Designing a minibinder against a Halomonas MarR family transcriptional regulator

Target sequence: MSHDLTSHQWELLAGVLQHGGVLAAPFGHLGVDSLLAGVLSDIDALEERGLIAVERSGDGDEPARLTLTEAGYAALGMA

Starting binder: DKLILEIMREIYRVFLEIYRAVERALKRAGLSEEEIDRILNILMEIMREIMKEIYKELKRAFEGEEEEEENN

Co-folded model of the target and the binder:
Amino acid sequence: MSHDLTSHQWELLAGVLQHGGVLAAPFGHLGVDSLLAGVLSDIDALEERGLIAVERSGDGDEPARLTLTEAGYAALGMA
Amino acid sequence: DKLILEIMREIYRVFLEIYRAVERALKRAGLSEEEIDRILNILMEIMREIMKEIYKELKRAFEGEEEEEENN
Repeated sequence: MSHDLTSHQWELLAGVLQHGGVLAAPFGHLGVDSLLAGVLSDIDALEERGLIAVERSGDGDEPARLTLTEAGYAALGMA
Repeated sequence: DKLILEIMREIYRVFLEIYRAVERALKRAGLSEEEIDRILNILMEIMREIMKEIYKELKRAFEGEEEEEENN
């Protein structure tokens, strides 16, 4: 269902927590074989579900900073 | 609360290292991407349940220690 995350999406969400609930670009360290398009898709999926808030650069529209929401913390078991 | 979050963050750090090691081992074993995703999602579910219990216990423990008339 749409609330089920892929393994990579869960890894990304947990990665934001690992960095203190705020994760700034670049996101390449989220996996050795991560493709930028795949990471951006995962970010969109997490944002769509309300699990992260995405701050974008004013110039590029690219995600610059990811912040866990209350729902994101809850999804990781901290509610 | 900040201390609890730091503890949880470190525990998740260890779980993510295990998670990635399991993924690599499954790829070496020749499992399909679909099978790997399924197994890793189960692992993540187990991890979340464990973390939920740890969080509850830490919150209970710290809440009991900090019960000193804080109204806000």

All structures and outcomes here are computed, so every binding effect is a prediction and not a measurement.

1. Q: Binder Arg13 rests against target Gln18, Tyr19 hydrogen-bonds to target Ser7 and touches Glu11, and Met44 lies on target Trp10. What do p.Arg13His, p.Tyr19Ser and p.Met44Leu do together? A: Predicted affinity decreases, and the starting design stays. The variant has no reliable bound structure. Shortening these side chains may leave gaps along the target's helix, but no single mutation can be blamed.

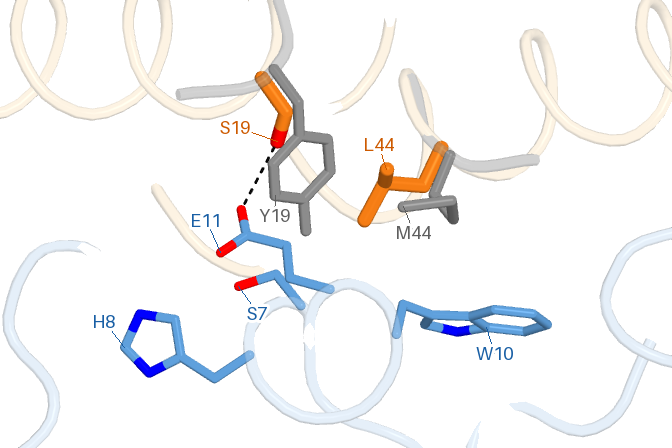
Mutations p.Tyr19Ser and p.Met44Leu near target Ser7, Trp10 and Glu11, with old side chains gray, new ones orange and target residues blue. In every panel, a dashed line is a polar contact in that particular model; the text goes by what most predictions agree on, which may be fewer bonds.

2. Q: Arg48, in the binder's second helix, touches target Trp10 and Leu76 and hydrogen-bonds to the Ala75 backbone. How does p.Arg48Pro fare? A: The predicted effect is negative, so it is dropped. No dependable binding arrangement emerges. Proline cannot donate a backbone hydrogen bond and probably distorts the helix.

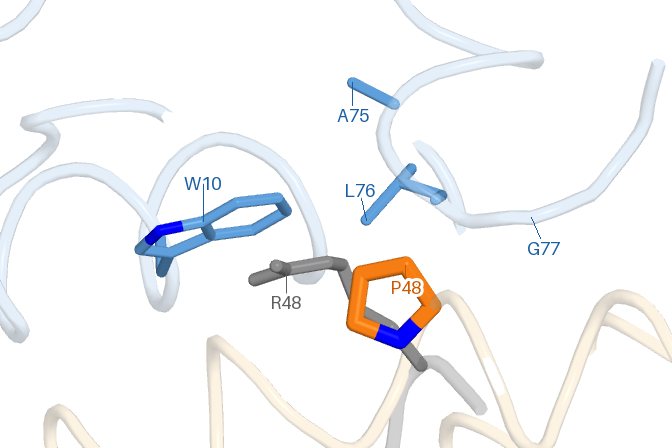
Mutation p.Arg48Pro beside target Trp10, Ala75 and Leu76.

3. Q: Binder Leu5 touches target Tyr73 and Met78, Arg9 lies along target Leu17, Gln18 and Gly20, and Met44 meets target Trp10. What follows from p.Leu5Ala, p.Arg9Phe and p.Met44Phe? A: The variant is predicted to bind far more weakly and is discarded. Its placement on the target is uncertain. Alanine may leave a hollow, or the rigid rings may fit poorly where flexible chains lay.

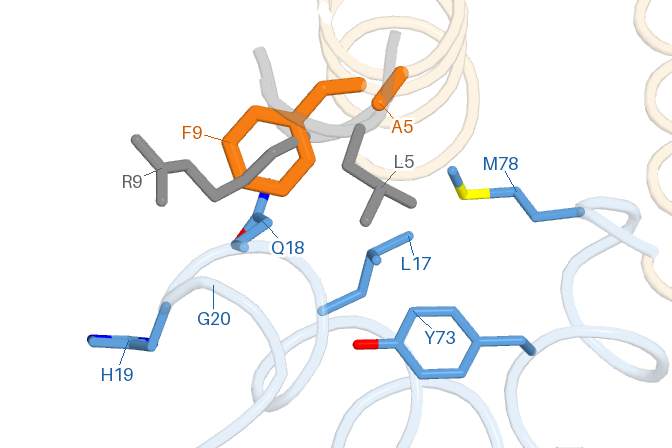
Mutations p.Arg9Phe and p.Leu5Ala near target Leu17, Gln18, Tyr73 and Met78.

4. Q: What if binder Arg48, with its contacts to target Trp10, Ala75 and Leu76, undergoes p.Arg48Leu? A: The modelled interaction gets stronger, making this the best design so far. Leu48 keeps only the contact with target Leu76, while binder Asn41 gains a hydrogen bond to the target's Ser7 backbone. Arginine is evidently dispensable. Leucine probably suits this nonpolar patch better than a charge and, unlike proline, supports the helix.

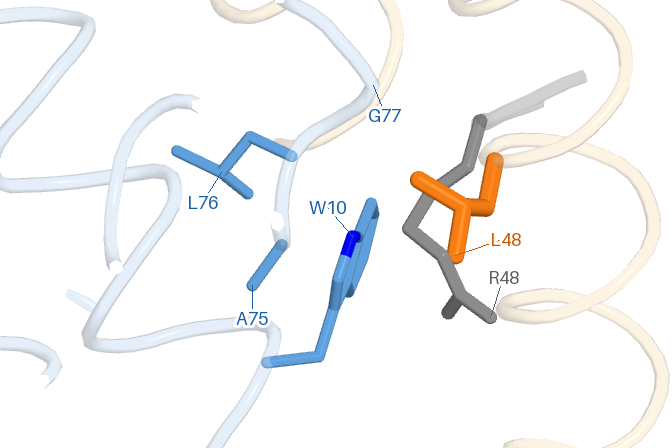
Mutation p.Arg48Leu beside target Trp10, Ala75 and Leu76.

5. Q: Binder Leu5 now only grazes target Leu17 and Tyr73, Asn41 bonds to the target's Ser7 backbone, and Glu45 has no lasting partner. What comes of p.Leu5Met, p.Asn41Tyr and p.Glu45Lys? A: Predicted affinity increases, and all three are kept. Met5 settles against target Tyr73 and Met78. Tyr41 leans on and hydrogen-bonds to target Asp4, with which Lys45 forms a salt bridge. Better nonpolar packing and complementing that acid could both contribute.

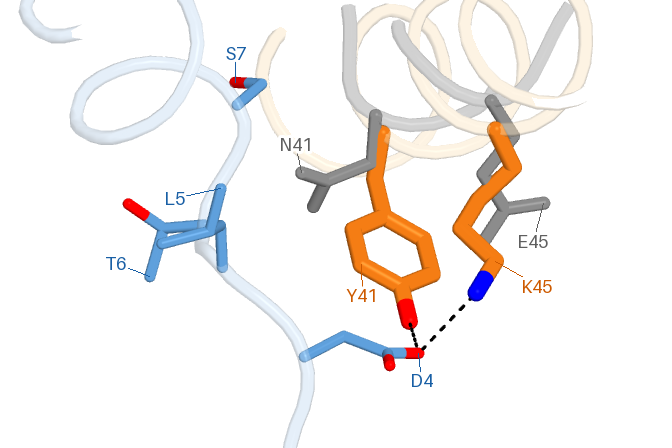
Mutations p.Asn41Tyr and p.Glu45Lys near target Asp4 and Ser7.

6. Q: Binder Lys52 just brushes target Gly77. Does p.Lys52Arg matter? A: Predicted binding is essentially unchanged, and lysine stays. Arginine makes the same faint contact, although binder Leu48 now reaches target Trp10. Glycine has no side chain to pair with either charge, which may explain the tie.

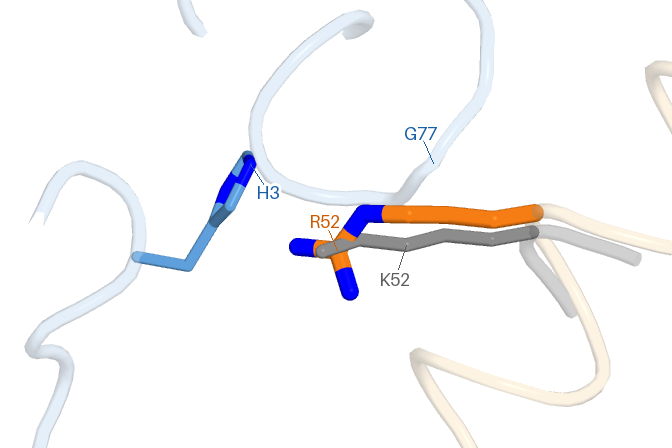
Mutation p.Lys52Arg with target His3 and Gly77.

7. Q: Binder Met51 makes only glancing contact with target Leu76 and Gly77. What does p.Met51Ala do? A: This variant is predicted to bind more tightly and becomes the best design so far. Ala51 remains marginal, but binder Phe15 now meets target Trp10 and binder Lys52 rests on target Gly77. Removing bulk may let the neighbors settle closer, and alanine favors a helix.

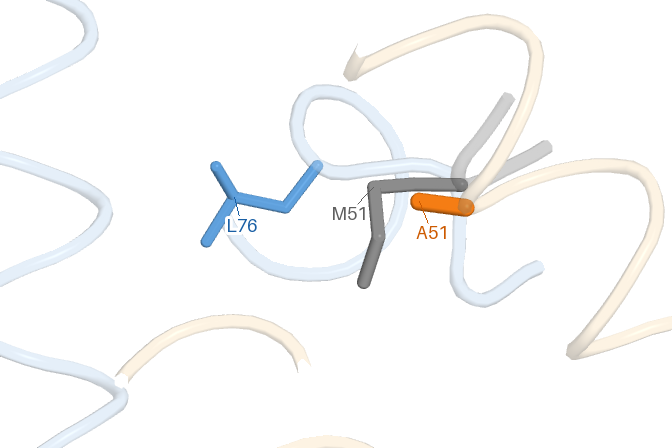
Mutation p.Met51Ala near target Leu76.

8. Q: Ile36, in the binder's second helix, has no regular contact with the target. What about p.Ile36Val? A: The predicted effect is neutral, so isoleucine remains. Valine does not engage the target either, and this small trim probably leaves the interface undisturbed.

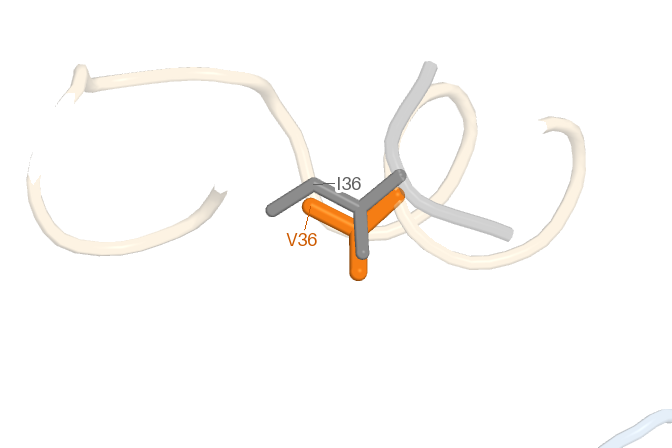
Mutation p.Ile36Val, with no target residue close enough to draw.

9. Q: Binder Tyr19 hydrogen-bonds to the side chain and backbone of target Ser7 and lies against Ser7, Trp10 and Glu11. How does p.Tyr19Trp compare? A: The modelled interaction gets weaker, and tyrosine is retained. Tryptophan touches the same residues but trades the Ser7 bonds for one to target Glu11, and binder Phe15 loses target Trp10. The site seems to need a hydroxyl held at tyrosine's reach, which the earlier serine could not supply either.

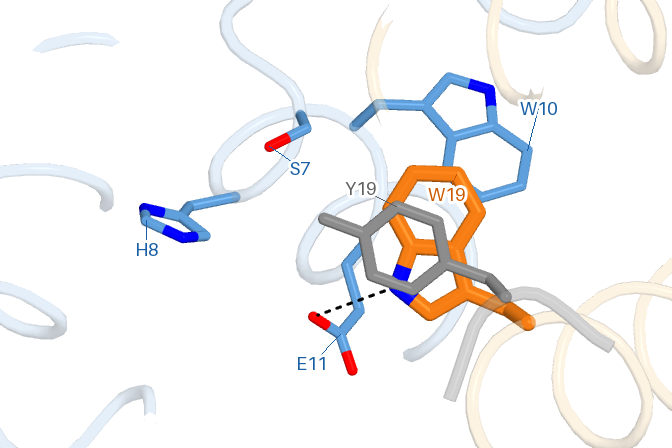
Mutation p.Tyr19Trp among target Ser7, Trp10 and Glu11.

10. Q: With binder Lys52 now resting on target Gly77, what does p.Lys52Arg do? A: Predicted affinity holds level, and the mutation is left behind. Arginine rests on the same glycine, suggesting that either long side chain serves.

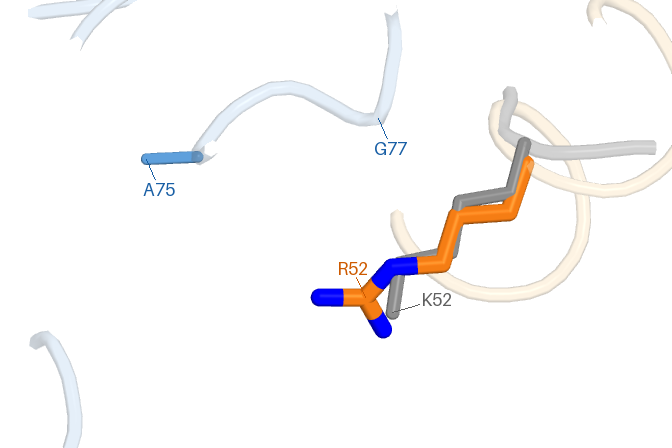
Mutation p.Lys52Arg near target Ala75 and Gly77.

11. Q: Gly64 sits in the binder's tail with no steady partner on the target. What is the effect of p.Gly64Glu? A: The variant is predicted to bind about as well and is not adopted. Glu64 finds no partner either. Binder Phe15 loses its contact with target Trp10, so that contact alone may count for little.

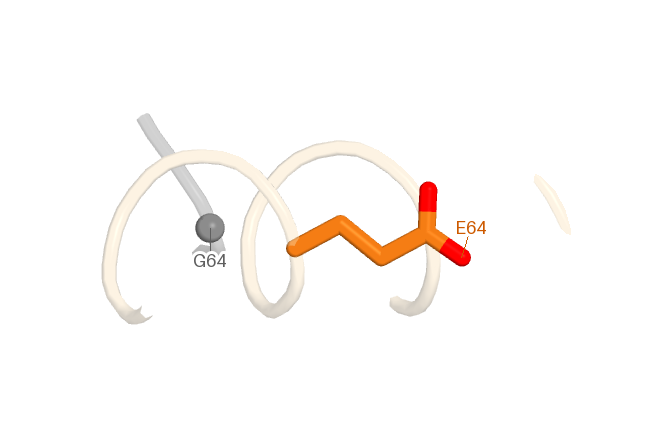
Mutation p.Gly64Glu, with no target residue near enough to show.

12. Q: Neither Lys27 in the binder's first helix nor Glu63 in its tail holds on to the target. What happens with p.Lys27Arg and p.Glu63Arg? A: The modelled interaction stays much the same, and neither is kept. Both arginines lack stable target contacts, so the added positive charge probably has nothing to act on.

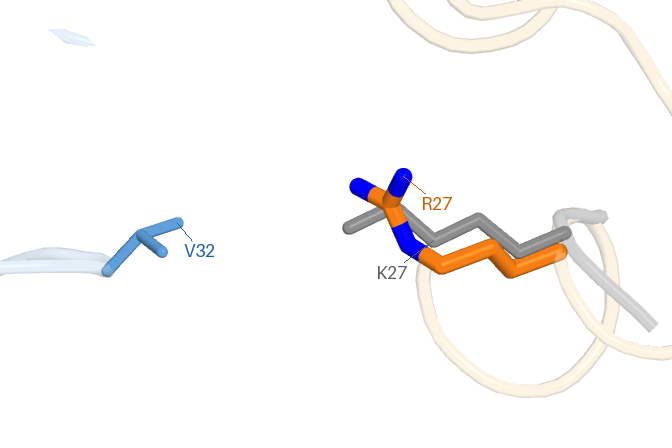
Mutation p.Lys27Arg near target Val32.

13. Q: Asp1 at the binder's tip and Lys56 in its second helix also lack steady target contacts. How do p.Asp1Ser and p.Lys56Arg fare? A: The predicted effect is positive, and the variant becomes the best design so far. Neither new residue engages the target, so the contacts do not explain the gain.

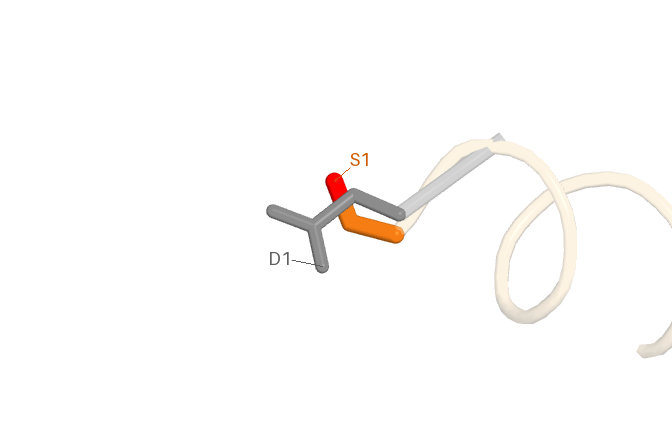
Mutation p.Asp1Ser, with no target residue within drawing range.

14. Q: Binder Met5 sits against target Tyr73 and Met78, and Tyr55 against target Met78 and Ala79. What do p.Met5Asn and p.Tyr55Trp bring? A: Predicted affinity hardly moves, so both are set aside. Asn5 keeps only target Met78, and binder Lys52 loses target Gly77. Trp55 preserves tyrosine's packing and adds a hydrogen bond to the target's Ala79 backbone. Gains and losses may cancel, or each may be minor.

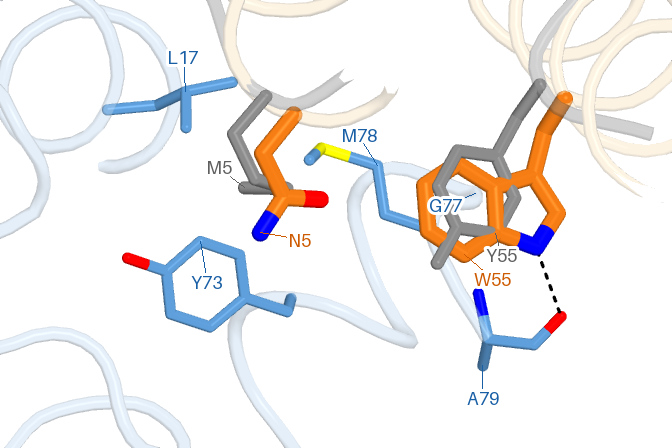
Mutations p.Tyr55Trp and p.Met5Asn near target Tyr73, Met78 and Ala79.

15. Q: Binder Arg9 touches target Leu17 and Gly20 and bonds to the Gln18 backbone. Binder Leu16 covers target Trp10, Glu11, Ala14 and Gln18, and Lys45 pairs with target Asp4. What results from p.Arg9Glu, p.Leu16Lys and p.Lys45Glu? A: Predicted affinity decreases sharply, and none is carried forward. Glu9 retains only target Leu17, Lys16 only target Glu11, and Glu45 loses the salt bridge. Binder Tyr41 shifts its hydrogen bond from target Asp4 to the His3 backbone, while binder Phe15 and Met44 lose target Trp10 and Leu5, respectively. Placing a charge on a nonpolar patch and reversing charges that had polar partners could all be costly.

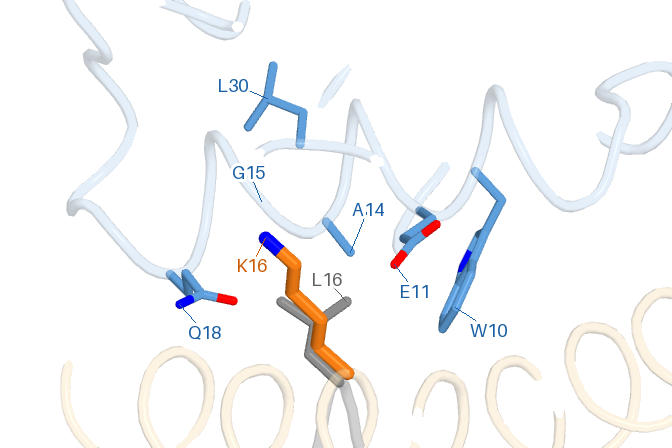
Mutation p.Leu16Lys facing target Trp10, Glu11, Ala14 and Gln18.

16. Q: Binder Lys2 has no consistent target contact, while Arg20 forms a salt bridge with target Glu11. What do p.Lys2Arg and p.Arg20Tyr change? A: The predicted effect is negligible, and the best design so far stands. Arg2 remains unengaged. Tyr20 lies against target Glu11 and hydrogen-bonds to it and to the Leu30 backbone. Binder Glu23 no longer sits near the like charge of target Glu11, and binder Arg9 rearranges its bond to target Gln18. These changes may make up for the lost salt bridge.

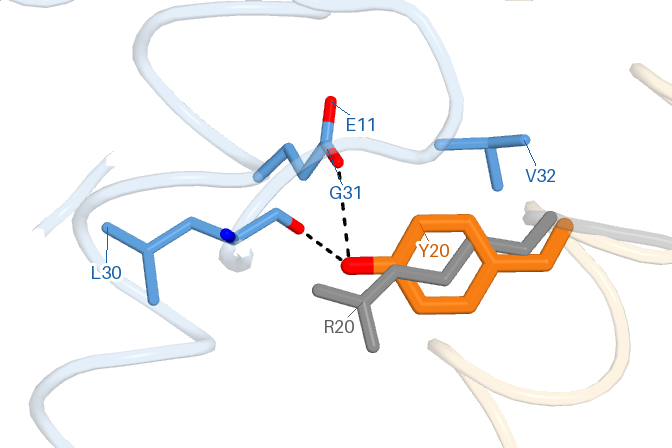
Mutation p.Arg20Tyr near target Glu11 and Leu30.

The overall best is variant 13, carrying p.Asp1Ser, p.Leu5Met, p.Asn41Tyr, p.Glu45Lys, p.Arg48Leu, p.Met51Ala and p.Lys56Arg. It is predicted to bind far more tightly than the starting design, with a confidently modelled interface.

Final binder: SKLIMEIMREIYRVFLEIYRAVERALKRAGLSEEEIDRILYILMKIMLEIAKEIYRELKRAFEGEEEEEENN

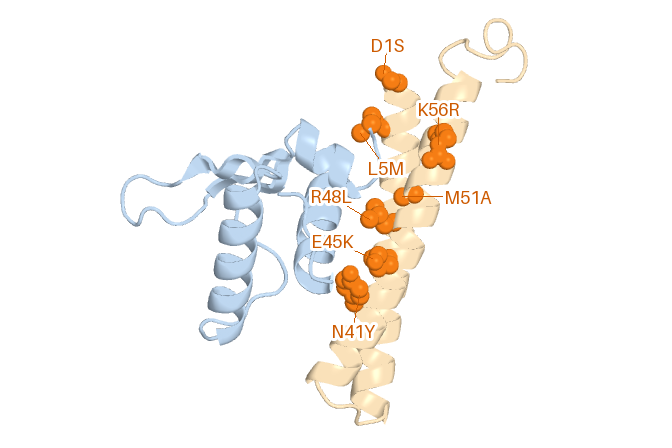
The whole final complex, with the target pale blue, the binder pale orange and side chains that differ from the start as orange spheres.

The predictions favor a binder whose two helices cover the target's Trp10, Ala14, Leu17, Leu76 and Met78 with nonpolar and aromatic side chains. In this design those are Met5, Met8, Tyr12, Phe15, Leu16, Met44, Met47, Leu48 and Tyr55, though several were never varied. The clearest preferences, from single mutations, are leucine at binder position 48, a small alanine at 51, and tyrosine at 19 for hydrogen bonding to target Ser7.

Around that core, the models favor polar partners: binder Tyr41 and Lys45 for target Asp4, binder Arg9 for the target's Gln18 backbone, and arginine or tyrosine at binder position 20 for target Glu11. These preferences rest on combined mutations and are less certain. The predictions argue against proline at binder position 48, tryptophan at 19, and the combination of a charge at 16 with acids at 9 and 45.